The target is the bifunctional adenosylcobalamin biosynthesis protein from Pseudomonadota.

Target sequence: MTATLVLGGARSGKTGHALELARASGLTKFMIVTAPALDRSMASRIARHRAERENDTWTVFEEETDIARLLRRIARPDRVVVIDCLTLWLSNLFFQDRDLSHEAEQLAAALAEAEGQIVAISNEIGLGVSPPTQLGNDFRDAQGLINQRIARACTQVVFVAAGLPLKLK

Starting nanobody, numbered sequentially like the target: QVQLVESGGGLVQAGGSLRLSCAASGFTLVDAISAWYRQAPGKEREWVAAIAMYGSSTKYADSVKGRFTISRDNAKNTVYLQMNSLKPEDTAVYYCYVMFDGDYWGQGTQVTVSA

Folding the sequences together gives this model.
Amino acid sequence: MTATLVLGGARSGKTGHALELARASGLTKFMIVTAPALDRSMASRIARHRAERENDTWTVFEEETDIARLLRRIARPDRVVVIDCLTLWLSNLFFQDRDLSHEAEQLAAALAEAEGQIVAISNEIGLGVSPPTQLGNDFRDAQGLINQRIARACTQVVFVAAGLPLKLK
Amino acid sequence: QVQLVESGGGLVQAGGSLRLSCAASGFTLVDAISAWYRQAPGKEREWVAAIAMYGSSTKYADSVKGRFTISRDNAKNTVYLQMNSLKPEDTAVYYCYVMFDGDYWGQGTQVTVSA
């Protein structure tokens, strides 16, 4: 079992790297798209279209919040599951007033139990200047803590900058 | 360059309505959390409402829940605050805030609610 967390800023190339890892696995490819319902069908279409341009077939699941439960159901030794992405997942939870620490622990547990290969995509937003607002600080703090917890559960952590991966773990 | 341009403030009588607008340029608002803040004379700036990335999920401060509505028009790259049933206590400078690859603030627009 290999679980990789792929981190990077906006337009860093992190999604492309995650797709490359999935292709290199040689496994049957699954994707969990966490985009909210209003944009979900477009996000699923974009993700599938990108993957199909690489001559690969993907099975796409749409899940805004319960990705740990979905991961337990679909992760198998012959599969790679890409989660696109934890940043949108966190946003969904945050605006639904979910217990973010509890949700992070549930996902970490699912990653530790999962069979096959998992690639999770997340933004690294803790590098910017802290905002003077409580809302902005709360979200950044939550993203950072979730990234730390998930990184501990993953077997590999890669930071992508300017399209270039840097292995952190 | 990211810019936020607020409009729609003014003087209104209690019970009235105003619609604030915040037009964004230099990035796509759907990729950001957007919010409104306000600052009354002699008080600290306080959060009013927020709207999520990529969707229409919203949060409101208790003092405005049921009266104010935040929304986003992706085609116009603009976030709005519809303010109904205005009270003198709503008098403040209202600021547009966006969290994207950094924190961005508008210059503020004055809302004055007279008795």

All structures and effects here are computed, and none was measured by experiment.

The first candidate is A52->Y + S57->G + D101->E. In the binder's CDR2, A52 and S57 both rest on target F95, while D101 in CDR3 has no steady partner. When these changes are applied, predicted binding stays about the same. Y52 meets target F94, and E101 hydrogen-bonds to the backbone of target A10, but binder I33, A50 and G57 lose most or all contact with F95. Gains and losses may cancel. The starting design remains the parent, the best so far, on which each candidate is built.

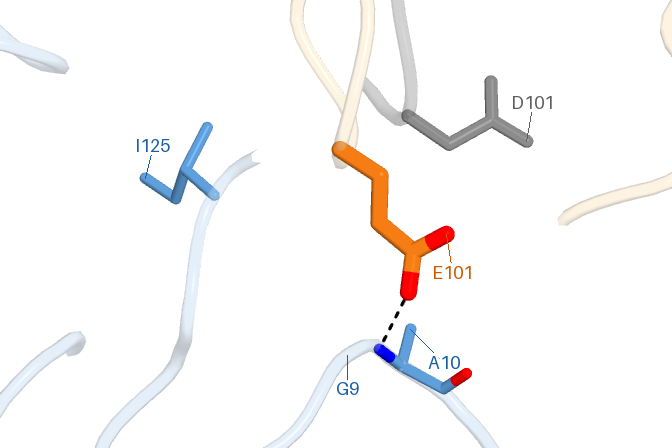
D101->E near target G9, A10 and I125, with the old side chain gray, the new one orange and the target blue. In every panel, a dashed line is a polar contact in that particular model; the discussion ignores those that don't recur across predictions.

I51->L alters a CDR2 residue that only grazes target F95. Here the prediction is that binding is flat. Leucine is just as peripheral, which probably explains why the swap matters little.

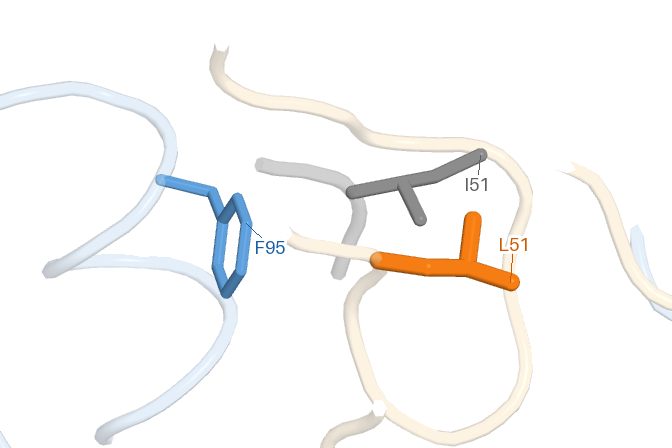
I51->L beside target F95.

S57->W replaces the small serine lying against target F95. The computed call: worse. The binder no longer has a reliable placement, perhaps because the bulky indole does not fit here.

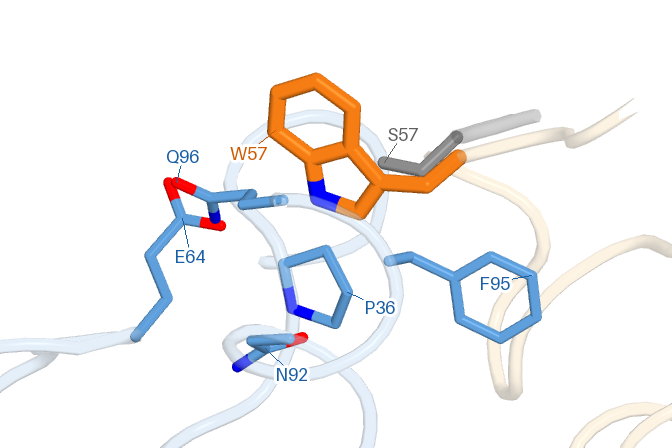
S57->W with target E64, N92, F95 and Q96.

S57->Y changes the same serine on target F95. Predicted binding rises, and this candidate becomes the parent. Y57 lies against target N92, F95 and Q96 and hydrogen-bonds to target E64. A single aromatic ring seems to cover surface that serine cannot reach.

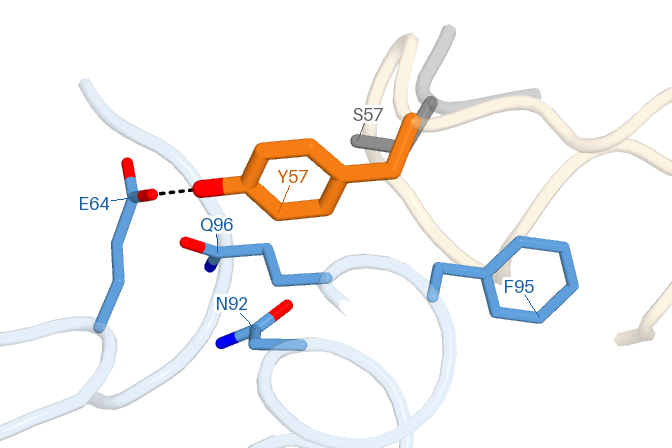
S57->Y with target E64, N92, F95 and Q96.

Y54->G removes a CDR2 ring that touches target A35, P36, D39 and L88. In the model, it enhances affinity greatly, and we carry it forward. Glycine hardly contacts the target, but its neighbours gain hydrogen bonds: the binder's M53 backbone to target S91, and binder S56 to target E64. Less bulk, or more backbone freedom, probably lets the loop settle. A side chain with many contacts can still be a liability.

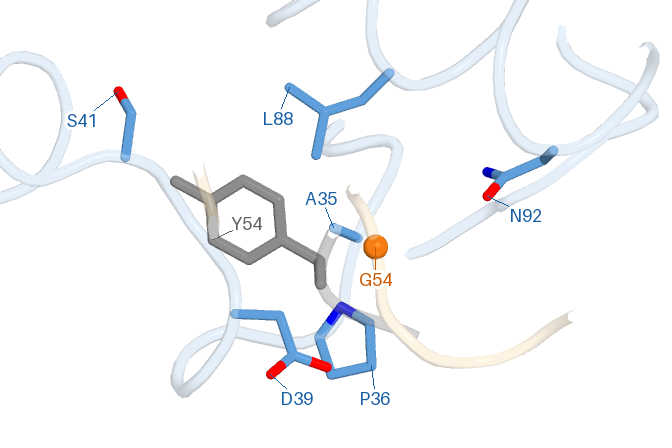
Y54->G near target A35, P36, D39 and L88.

M53->L changes a CDR2 methionine nestled among target T87, L88, S91 and F139. After this change, the binder is expected to bind much more loosely. Leucine keeps the other partners but misses F139, and binder S56 loses its bond to target E64. The site appears to need methionine's long, flexible chain.

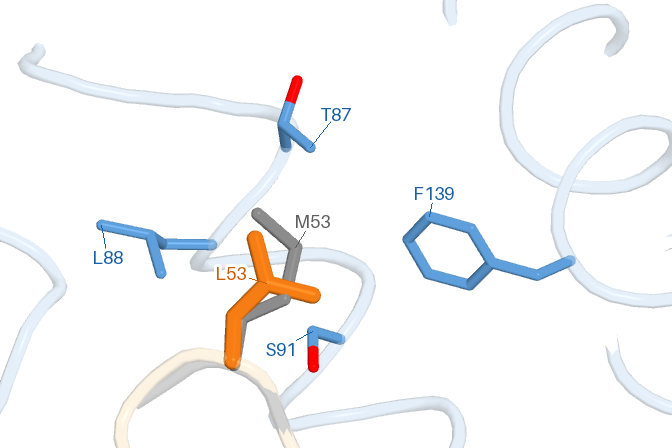
M53->L among target T87, L88, S91 and F139.

Next is V30->T + A35->E + Y57->D. In CDR1, V30 touches target D39 and R40, and A35 brushes target L135, while Y57 spans target E64, N92, F95 and Q96. With these applied, binding should weaken sharply. T30 keeps only D39, D57 keeps only F95, and E35 puts a charge against hydrophobic L135. Losing the ring and placing an acid near target E64 could both hurt, but the causes are not separated.

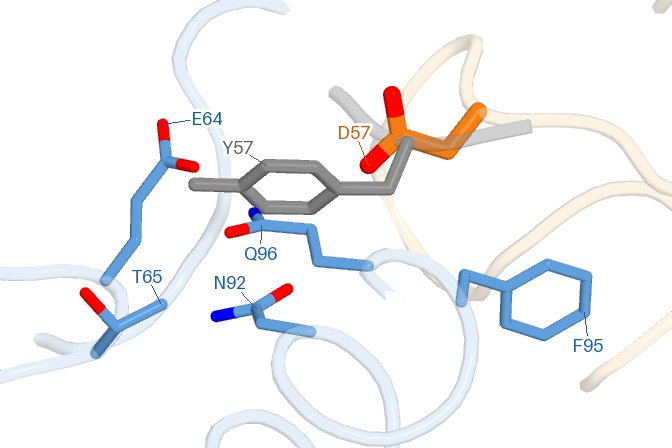
Y57->D with target E64, N92, F95 and Q96.

M99->L changes a CDR3 residue lying on target G136 and F139. The forecast is that binding is flat, so the parent keeps methionine. Leucine retains both contacts, suggesting that hydrophobic bulk is enough here, unlike at binder position 53.

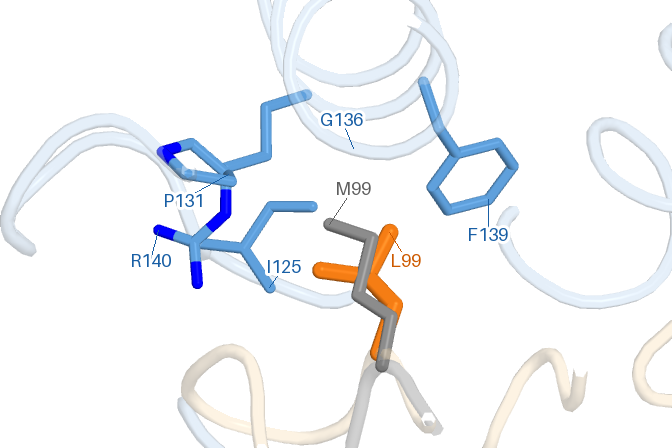
M99->L near target G136, F139 and R140.

S56->Y + Y57->V + D103->G replaces both binder residues that hydrogen-bond to target E64, plus a CDR3 aspartate resting on target P131 and P132. The predicted verdict: far worse. No dependable complex emerges. Disrupting two adjacent CDR2 contacts is a plausible cause, though D103->G may contribute.

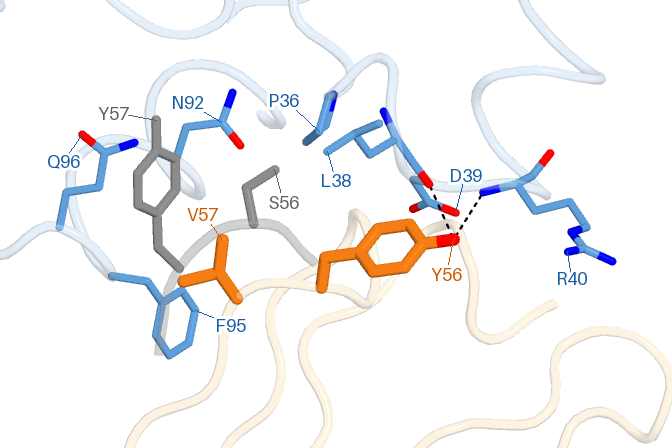
S56->Y + Y57->V near target P36, D39, N92, F95 and Q96.

S56->T alters the serine bonded to target E64. Modelled binding stays level, and the parent stands. Threonine keeps the hydrogen bond and adds packing against E64, while binder Y57 loses its own bond to that residue. Either small hydroxyl side chain seems to serve.

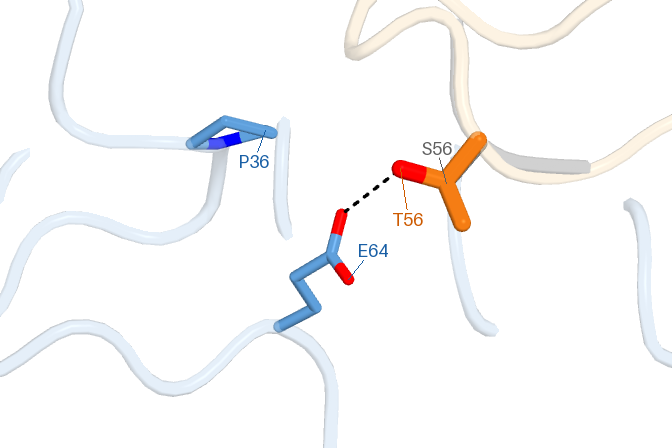
S56->T beside target P36 and E64.

A52->T enlarges an alanine tucked against target S91 and F95. It is predicted to diminish affinity severely, and the binder's position becomes uncertain. Size alone is an incomplete explanation, since tyrosine was tolerated here alongside G57 in the first candidate. Threonine's branch next to the backbone may crowd the loop as it now sits.

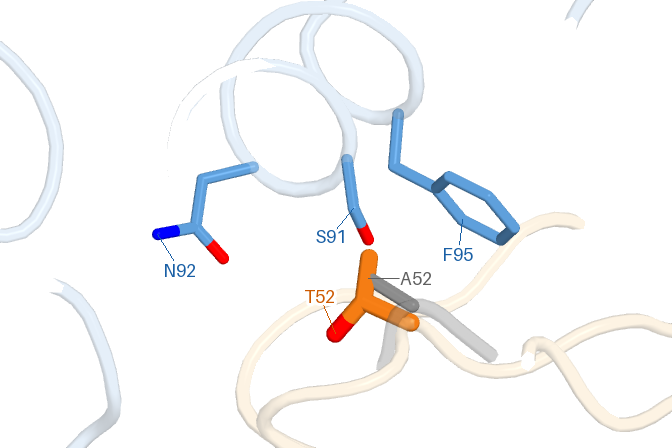
A52->T against target S91, N92 and F95.

I51->L + M53->S + S56->I changes the binder's peripheral I51, the methionine reaching target F139 and the serine bonded to target E64. Afterwards, binding is expected to be much looser. The model cannot dock the binder convincingly. I51->L was neutral in the starting design, so suspicion falls on the shortened side chain at 53 and the missing hydroxyl at 56.

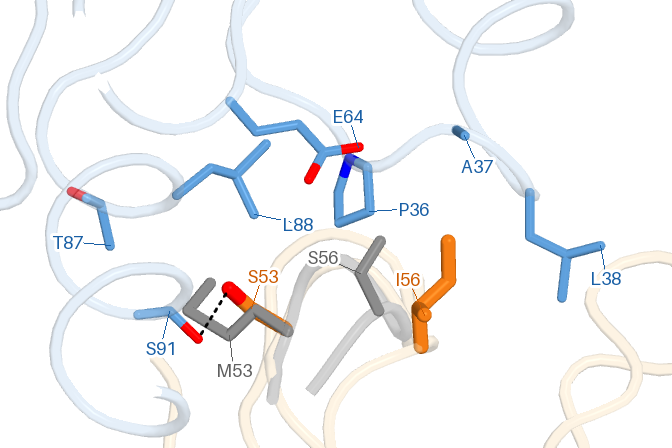
M53->S + S56->I near target E64, T87, L88 and S91.

In D31->F + I51->Y + G54->P, CDR1's D31 touches target S41, I51 skims target F95, and G54 sits lightly by target P36 and L88. When these are applied, binding should weaken greatly. No trustworthy arrangement is found. Proline may deny CDR2 the shape that glycine allows, but either new aromatic residue could also be responsible.

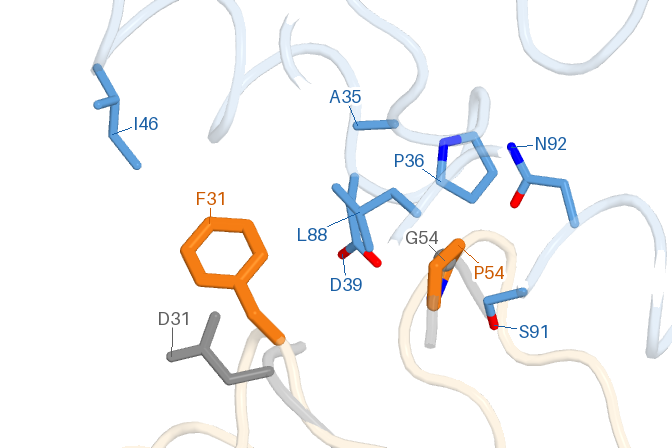
D31->F + G54->P near target P36, D39, L88 and N92.

I51->V + F100->W + D103->S involves the same marginal I51 and two CDR3 residues, F100 on target A10 and D103 on target P131 and P132. Here the computed call is that binding is up, making this the new parent. V51 stays marginal, W100 still meets A10, and S103 keeps only P132. These contacts do not explain the gain, so the credit belongs to the set.

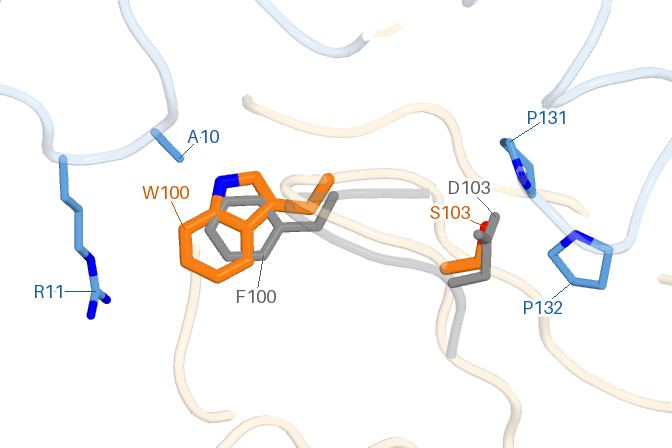
F100->W + D103->S near target A10, R11, P131 and P132.

Y57->F removes the hydroxyl bonded to target E64 from the ring lying on target N92, F95 and Q96. The prediction: no real difference, so tyrosine stays. Phenylalanine contacts target E64, T65, N92 and Q96 without the hydrogen bond. The ring therefore seems more important than its hydroxyl.

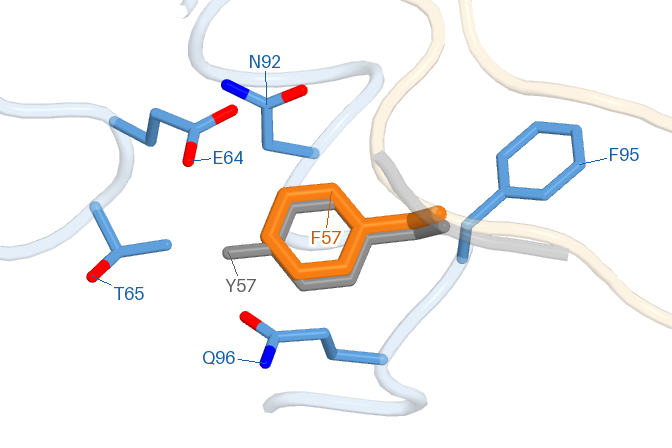
Y57->F with target E64, T65, N92, F95 and Q96.

D31->A changes a CDR1 residue that has no consistent target contact in this parent. Predicted binding holds level, and the change is not kept. Alanine finds no partner either, as we would expect at the edge of an interface.

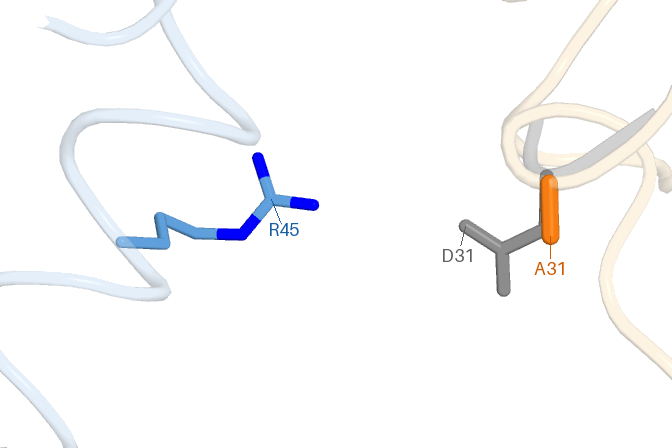
D31->A near target R45.

D31->N + K59->R + S103->D changes the unengaged D31, the CDR2 lysine that lies on target F95 and forms a salt bridge with target D97, and the serine on target P132. Together they appear in the model to diminish affinity. N31 remains free, R59 keeps both of lysine's interactions, and D103 regains target P131, so the contacts leave the decline unexplained. The result is compatible with a preference for serine at 103, but arginine could equally be the cause.

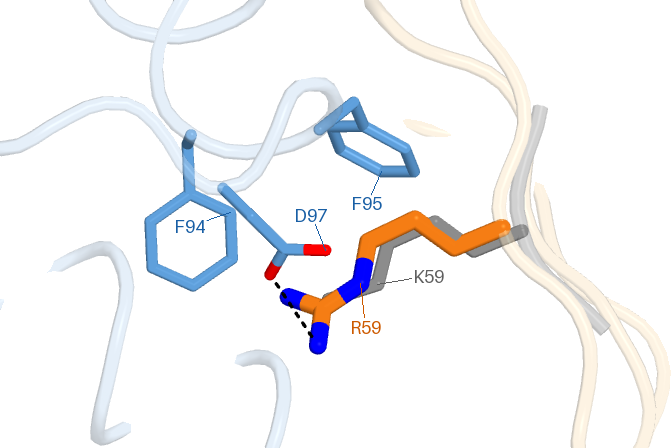
K59->R beside target F94, F95 and D97.

Y57->W enlarges the ring spanning target E64, N92, F95 and Q96. After it, the binder is expected to bind far more loosely. The complex again fails to settle into a credible structure. Tryptophan has now fared poorly here in two different parents, which suggests room for one ring but not two fused ones.

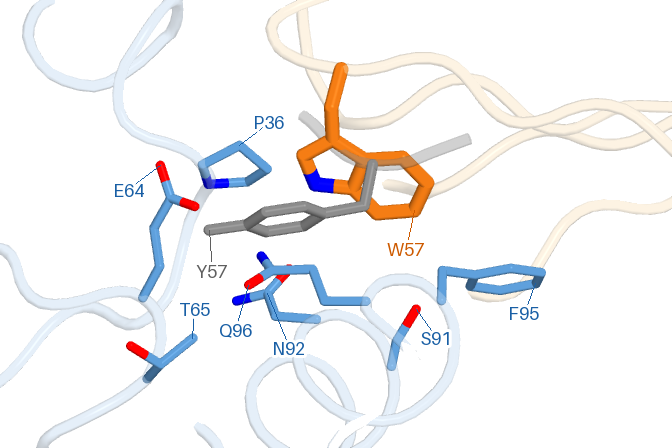
Y57->W with target E64, N92, F95 and Q96.

The best design overall carries I51->V + Y54->G + S57->Y + F100->W + D103->S. It is predicted to bind far better than the start, with a confidently modelled interface.

Final sequence: QVQLVESGGGLVQAGGSLRLSCAASGFTLVDAISAWYRQAPGKEREWVAAVAMGGSYTKYADSVKGRFTISRDNAKNTVYLQMNSLKPEDTAVYYCYVMWDGSYWGQGTQVTVSA

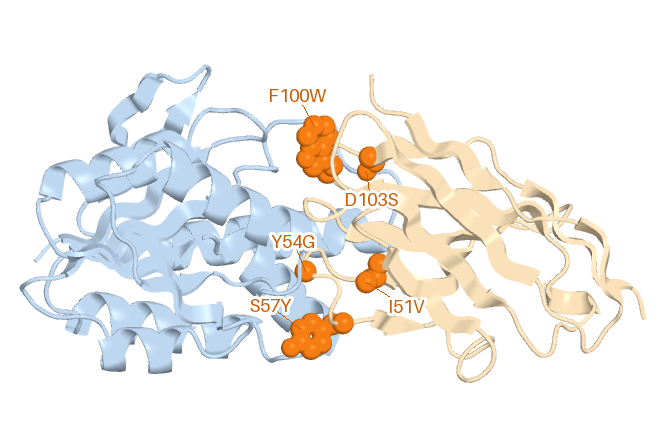
The whole final complex, with the target pale blue, the binder pale orange and side chains that differ from the start as orange spheres.

The predictions favor a binder whose CDR2 fits closely against the target helix bearing L88, S91, N92 and F95. In this loop they favor alanine at binder position 52, methionine at 53 to reach target F139, and glycine at 54. Position 56 suits serine or threonine, bonded to target E64, and 57 suits tyrosine or phenylalanine. Binder I33, A50 and K59 complete the cover over target F95, with K59 also pairing with target D97.

In the binder's CDR3, either methionine or leucine at 99 serves against target G136 and F139, while W100 and S103 are favored only as a set with V51. Binder Y37, Y97 and W105 contact target T133, though they were never varied. Binder positions 31 and 51 tolerate the mild single changes tried.

The clearest things to avoid in the binder are threonine at 52, leucine at 53, tyrosine at 54 and tryptophan at 57. The combined changes also caution, less firmly, against serine at 53, proline at 54, bulky residues at 56 and trading the ring at 57 for aspartate or valine.